# Antibody Fv variants against an MTTase N-terminal domain-containing protein

Target, MTTase N-terminal domain-containing protein: MRPDVMRDVAVVQYEFEAVGAPDGPHIALVTLGCDKNTVDSERILASSVGHGARVSSDVRRADVLIVNTCGFIQDAKEQSIETILDACDLKARGQLSAVVAVGCLVQRYKTELEHEIPEVDFLHGID

Starting Fv, numbered sequentially along each chain: VH: EVQLVESGGGLVQPGGSLRLSCAASGYRFGFFSIHWVRQAPGKGLEWVGYNFPILGDINYNEKFKGRFTISSDKSKNTAYLQMNSLRAEDTAVYYCSRGDPSGSLDYWGQGTLVTVSS VL: DIQMTQSPSSLSASVGDRVTITCRASQAVDNDLAWYQQKPGKAPKLLIYSASKLYTGVPSRFSGSGSGTDFTLTISSLQPEDFATYYCQEGYNRPFTFGQGTKVEIK

The predicted pose of the binder on its target:
């Protein structure tokens, strides 16, 4: 329930092998929380691969990190915020070009997140 | 480098009120939960409640709901515990602590003593 | 509320001894279990989080094990600075609950 992310270039709750174009831009996808987020992550994966990206859970080699957030339980909300902040730290160090946060935490708290974490490049709710 | 400093403790009569403060530094205050934990003299630890400032979440141990109010001010990096209708059994050292997603409390202040005595 | 029961309530040990403290939860708490050390007049310090993970800066003689309802803190070779009171705490539900404490004293 509480996945480790970013600390050891860490494996997230939903590990998967890299898919898509071997030479395409590398998008890492981190999925937090629940079964609904897993389905949404599969859709993000498919769309990214269809646009010529290489997608994996390996943050260390990624150009873009997408964090699919969870907003339903307190531990998952805290983990989502921590994951977003860790991603922003990687961007500040030059390891990532962009940080994207999506999912139900963003759907519920978009205004707060825009105000408090302006470093995030894109915030999209469930839609 | 992370520091939490409680203040506002003291001697108060039963039925009285006190507001405790927890000044935080060395980290991005609003992005971590702040917990209040108390310890009566010679006794164990008791969780009072918490606040997650970025999202505005607050939760109380039901034992204290209605008498204690938790809040924070992100512009001052400070959390507050307002205690009303104090009783002798509320005599304790009150700690603030920083929480993490594992449900653990990784940094603690030194505590502030509240004594409720006639 | 979850009840956390520590065993023993106190123990006496010598420097170099292996010390084992147990913590039992009244219901399953997965791995959401932390251990703290507290010395008189001081705030608790986090030792172990997520049942078995050693907190940064904590000596490797401390270890945690268990899951579900039964958890153990082990000090492999007790040092003079380890005489203190130890608490377990579940972080699974709200309210967070602590064990009653285990005082470790010099023999």

All structures and binding effects described here came from computation, not from measurement.

## Heavy CDR3 and CDR2

In silico, heavy p.Pro101Tyr left affinity essentially unaltered, so the starting design remained the reference. Like proline, tyrosine lay against target Glu78, Gln79 and Glu82, and it added a backbone hydrogen bond to Glu82. Heavy Ser33, however, lost its hydrogen bond to target Glu78, which may have offset the gain.

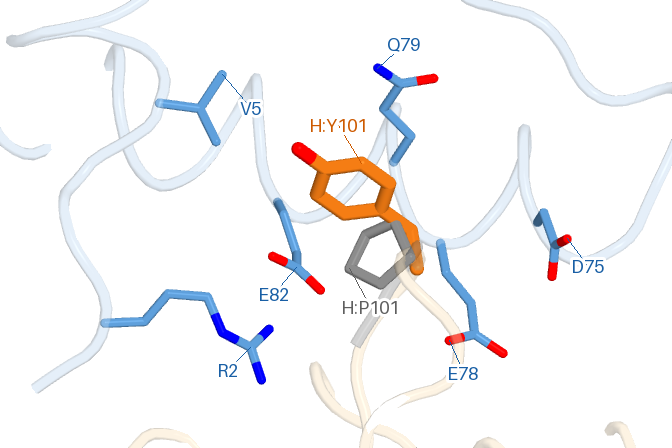
Heavy p.Pro101Tyr near target Glu78, Gln79 and Glu82, with the old side chain gray, the new one orange and target residues blue. Here and below, any dashes link polar atoms that lie close in one sampled model; only those that persist from model to model count as bonds in the text.

A candidate combining heavy p.Leu55Phe and p.Pro101Tyr was expected to bind more weakly than the reference. Heavy Leu55 had touched target Lys77 and Tyr109; phenylalanine also reached Ile81 and Leu105. Heavy Tyr101 repeated its earlier contacts and added target Arg7. Meanwhile, heavy Phe52 and Ile54 lost target Ile81, and heavy Ser33 again lost its hydrogen bond.

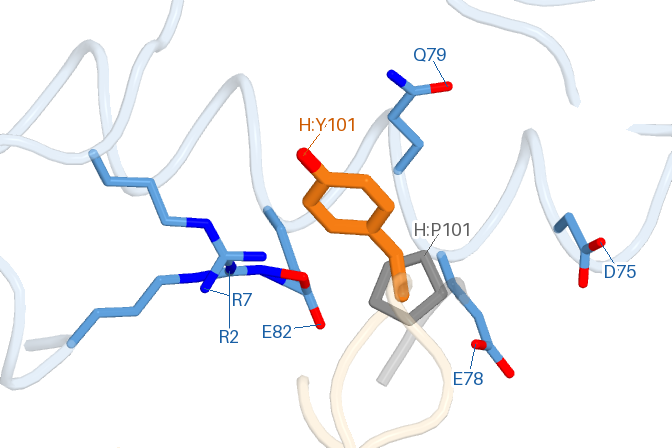
Heavy p.Pro101Tyr near target Arg7, Glu78, Gln79 and Glu82.

Heavy p.Leu55Phe alone was modelled as a probable impairment. The ring again added target Ile81 and Leu105, but heavy Phe52 lost target Ile81, heavy Tyr50 its packing against target Gln74, and heavy Ser33 its bond to target Glu78. In this setting, the larger side chain apparently gained contacts at its neighbours' expense.

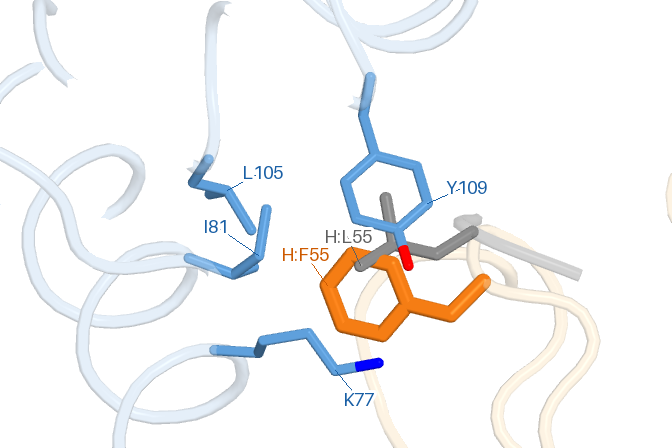
Heavy p.Leu55Phe among target Lys77, Ile81, Leu105 and Tyr109.

## Heavy CDR2 and the light-chain edge

For heavy p.Ile54Pro with light p.Asp32Lys, predicted binding gave a large advantage to the reference. Heavy Ile54 had rested on target Ile81, Glu116 and Ile117, while light Asp32 sat near the like-charged target Asp75. The candidate could not be placed reliably. Proline may have distorted the loop, outweighing any relief of repulsion, but the changes were not separated.

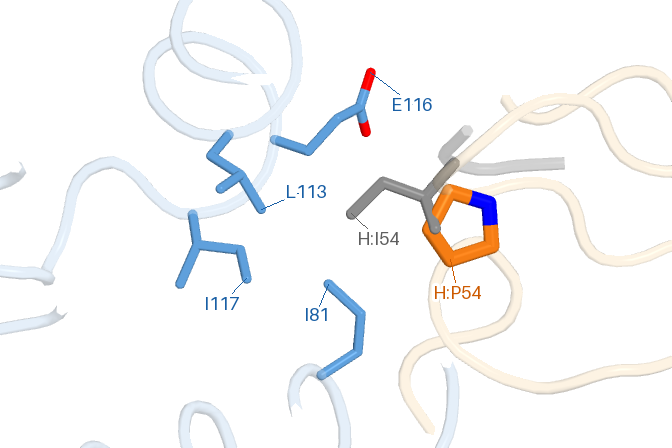
Heavy p.Ile54Pro near target Ile81, Glu116 and Ile117.

Introducing light p.Arg94Glu produced no appreciable shift in computed binding, and the change was not kept. Arginine's salt bridge to target Asp75 disappeared, and glutamate only grazed target Gln74. The bridge was either dispensable or offset by new contacts from heavy Phe52 to target Lys77 and heavy Asp57 to target Tyr109.

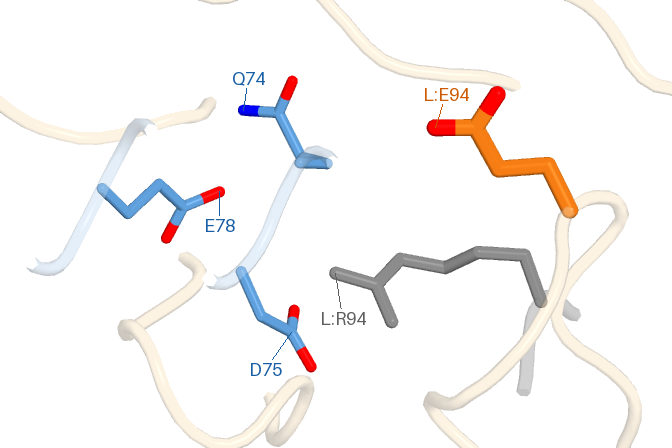
Light p.Arg94Glu near target Gln74, Asp75 and Glu78.

## The three heavy-chain loops

In silico, heavy p.Asp57Phe with p.Ser102Thr lowered affinity sharply and yielded no dependable binding geometry. Heavy Asp57 had contacted target Gln74 and formed a salt bridge with Lys77, whereas heavy Ser102 had no steady partner. Loss of the charge pair was a plausible cause, though not an isolated one.

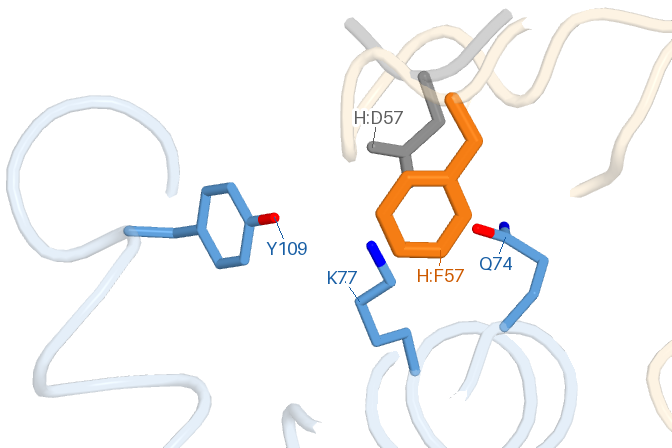
Heavy p.Asp57Phe, laid onto the reference pose, near target Gln74, Lys77 and Tyr109.

The candidate with heavy p.Ile54Pro and p.Ser102Phe was expected to bind far more weakly than the reference. Its placement was uncertain. Both candidates with heavy Pro54 had now fared badly, suggesting a need for isoleucine's packing or backbone geometry, although added bulk at the previously unengaged heavy position 102 could have contributed.

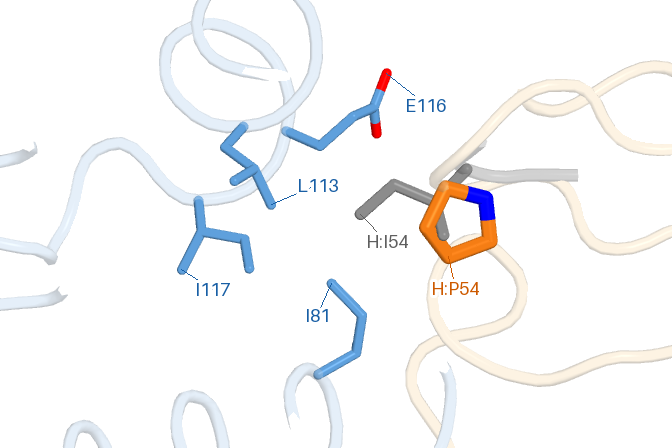
Heavy p.Ile54Pro beside target Ile81, Leu113, Glu116 and Ile117.

Heavy p.Phe52Ile with p.Asp100His was predicted to be a severe impairment. Heavy Phe52 had lain against target Glu78 and Ile81, while heavy Asp100 only brushed that glutamate. No trustworthy complex emerged, so the contacts could not show which change was responsible.

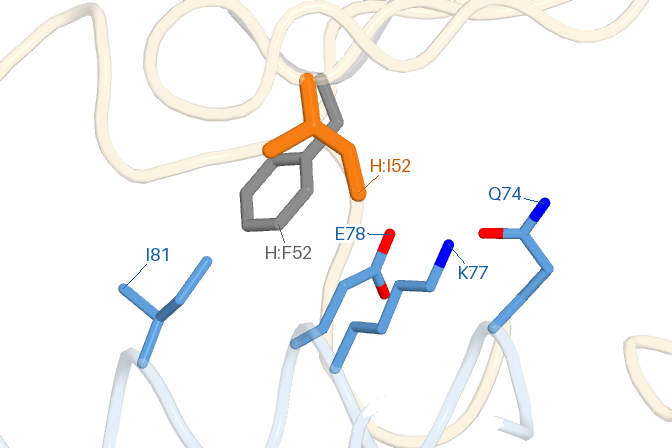
Heavy p.Phe52Ile near target Gln74, Lys77, Glu78 and Ile81.

When heavy p.Gly30Ala with p.Ser33Asn was set against the reference, the computed binding advantage went to the candidate, which became the new reference. Heavy Ala30 lightly touched target Glu116, where glycine had made no steady contact. Heavy Asn33 kept serine's hydrogen bond to target Glu78, and heavy Tyr50 moved its hydrogen bond and packing from target Gln74 to Glu78. Heavy Asp57 gained a hydrogen bond to target Gln74, and light Asp32 no longer sat close to target Asp75. A second donor for the Glu78 carboxylate may have helped, but neither change could be credited alone.

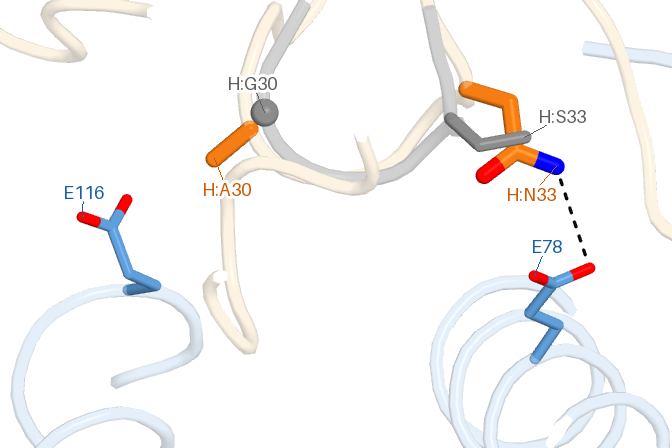
Heavy p.Ser33Asn and p.Gly30Ala with target Glu78 and Glu116.

## The surface around target Lys77

Introducing heavy p.Leu55Asn and p.Asn59Leu brought a steep decline in predicted binding, with no reliable pose. In the new reference, heavy Leu55 contacted target Lys77, Ile81 and Tyr109, while heavy Asn59 skimmed target Gln74. A polar amide probably suited leucine's largely hydrophobic site poorly, although the second change may also have mattered.

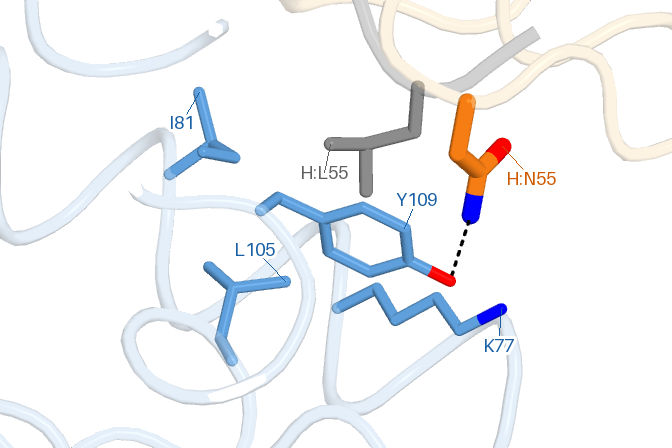
Heavy p.Leu55Asn among target Lys77, Ile81, Leu105 and Tyr109.

In silico, heavy p.Asp57Asn with light p.Arg94Ser greatly reduced affinity and left the complex poorly defined. The changes removed the charges that had paired with target Lys77 and Asp75, respectively. Because light Arg94 had earlier been replaced without penalty, heavy Asp57 seemed the more consequential loss.

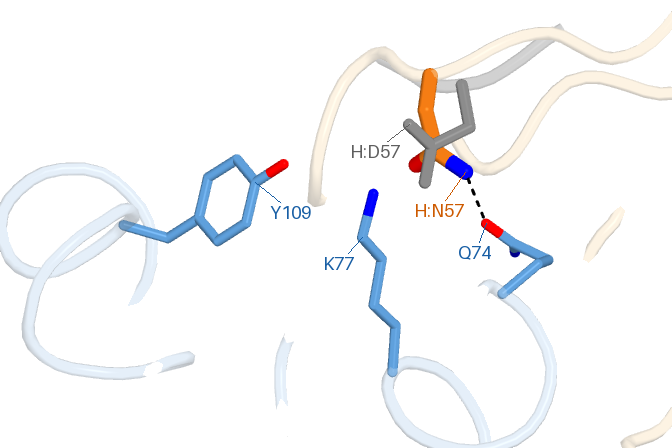
Heavy p.Asp57Asn near target Gln74, Lys77 and Tyr109.

The candidate carrying heavy p.Phe52Leu and p.Leu55Phe was expected to bind about as tightly as the reference, and was not carried forward. Heavy Phe55 added target Leu105, Glu112 and Leu113 to leucine's contacts. Heavy Leu52, however, gave up the ring's packing against target Glu78 and Ile81, merely grazing Gln74 and Glu78.

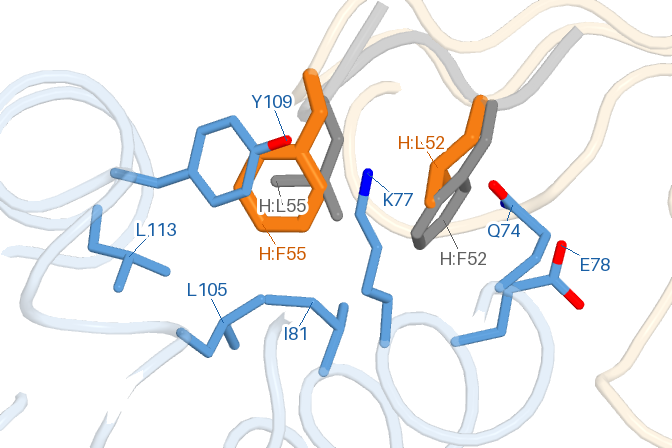
Heavy p.Leu55Phe and p.Phe52Leu near target Glu78, Ile81, Leu105, Tyr109 and Leu113.

Heavy p.Leu55Phe alone was modelled as a probable improvement and became the reference. The ring made the same expanded contacts with heavy Phe52 retained, implying that Leu52 had cancelled the benefit. The same change had been unfavourable in the starting design. With heavy Ala30 and Asn33 present, it also reached target Glu112 and Leu113 and cost its neighbours no contacts, which may explain the reversal.

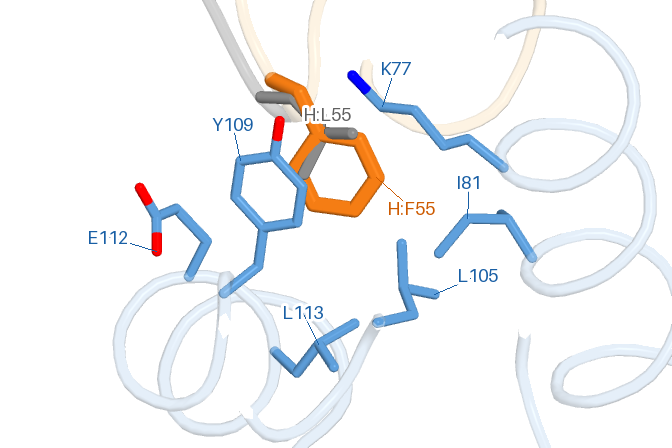
Heavy p.Leu55Phe among target Lys77, Ile81, Leu105, Tyr109, Glu112 and Leu113.

## The CDR3 loops and heavy CDR1

Light p.Phe96Tyr tied with the reference in predicted binding and was not retained. Phenylalanine had no consistent target contact, and tyrosine only just reached target Asp75, apparently too little to matter.

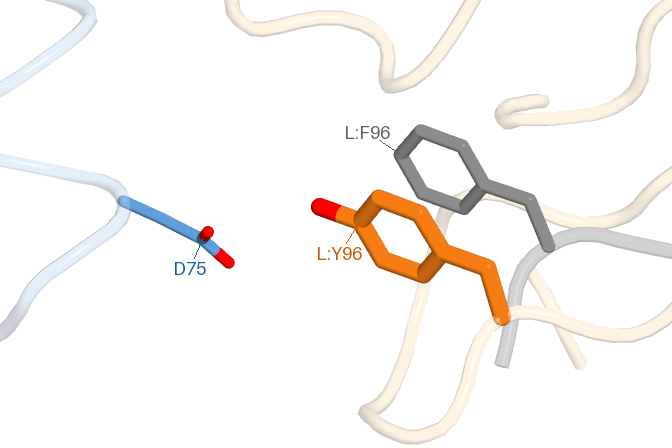
Light p.Phe96Tyr near target Asp75.

Introducing heavy p.Phe31Val and p.Pro101Tyr improved computed binding, and both changes were kept. Heavy Val31 retained phenylalanine's contacts with target Ile81, Leu85 and Ile117, while heavy Ala30 took over packing against target Glu116. Heavy Tyr101 kept proline's contacts, adding target Asp75 and a backbone hydrogen bond to Glu82. Heavy Phe55 lost target Leu113, and heavy Asp57 its hydrogen bond to target Gln74. Unlike the earlier Tyr101 candidates, this one preserved the bond from heavy position 33 to target Glu78. That may have helped, but the contribution of each change remained unresolved.

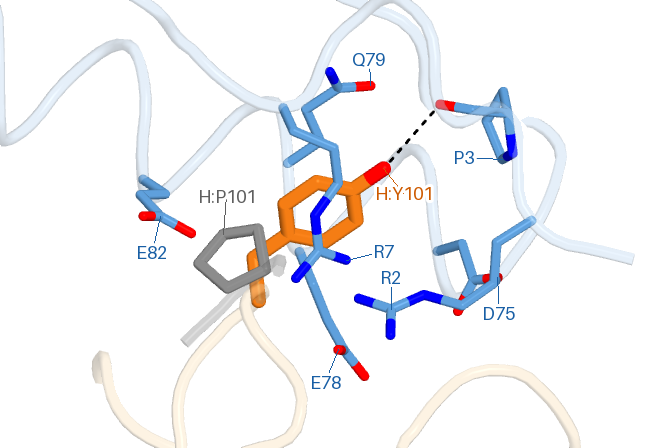
Heavy p.Pro101Tyr near target Asp75, Glu78, Gln79 and Glu82.

## The whole interface

The best design carried heavy p.Gly30Ala, p.Phe31Val, p.Ser33Asn, p.Leu55Phe and p.Pro101Tyr, and was predicted to bind far better than the starting Fv.

Final sequence: VH: EVQLVESGGGLVQPGGSLRLSCAASGYRFAVFNIHWVRQAPGKGLEWVGYNFPIFGDINYNEKFKGRFTISSDKSKNTAYLQMNSLRAEDTAVYYCSRGDYSGSLDYWGQGTLVTVSS VL: DIQMTQSPSSLSASVGDRVTITCRASQAVDNDLAWYQQKPGKAPKLLIYSASKLYTGVPSRFSGSGSGTDFTLTISSLQPEDFATYYCQEGYNRPFTFGQGTKVEIK

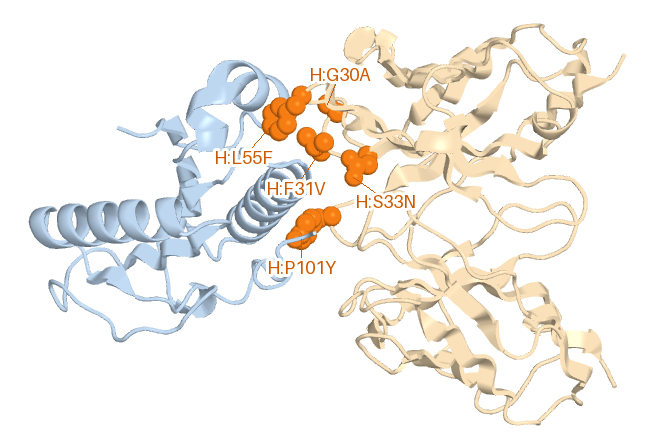
The final complex, with the target pale blue, the binder pale orange and side chains that differ from the start as orange spheres.

The predictions favoured an interface carried by the heavy chain. Nonpolar side chains at heavy 31, 52, 54 and 55 covered the target surface around Ile81, Leu85, Leu105, Tyr109 and Glu116. Valine sufficed at heavy 31, while phenylalanine was preferred at 52 and, once Ala30 and Asn33 were present, at 55. The favoured polar contacts came from hydrogen-bond donors at heavy 33 and 50 for target Glu78, and an acid at heavy 57 for target Lys77. Heavy Tyr101 lay along target Asp75 to Glu82, though it featured in a gain only alongside heavy Val31. Heavy Arg28 paired with target Glu119 but was never varied.

Light 94 and 96 tolerated single changes without predicted benefit. The changes to avoid, inferred from candidates with paired changes, were proline at heavy 54, a small polar residue at heavy 55, loss of charge at heavy 57 and an aliphatic replacement for the ring at heavy 52.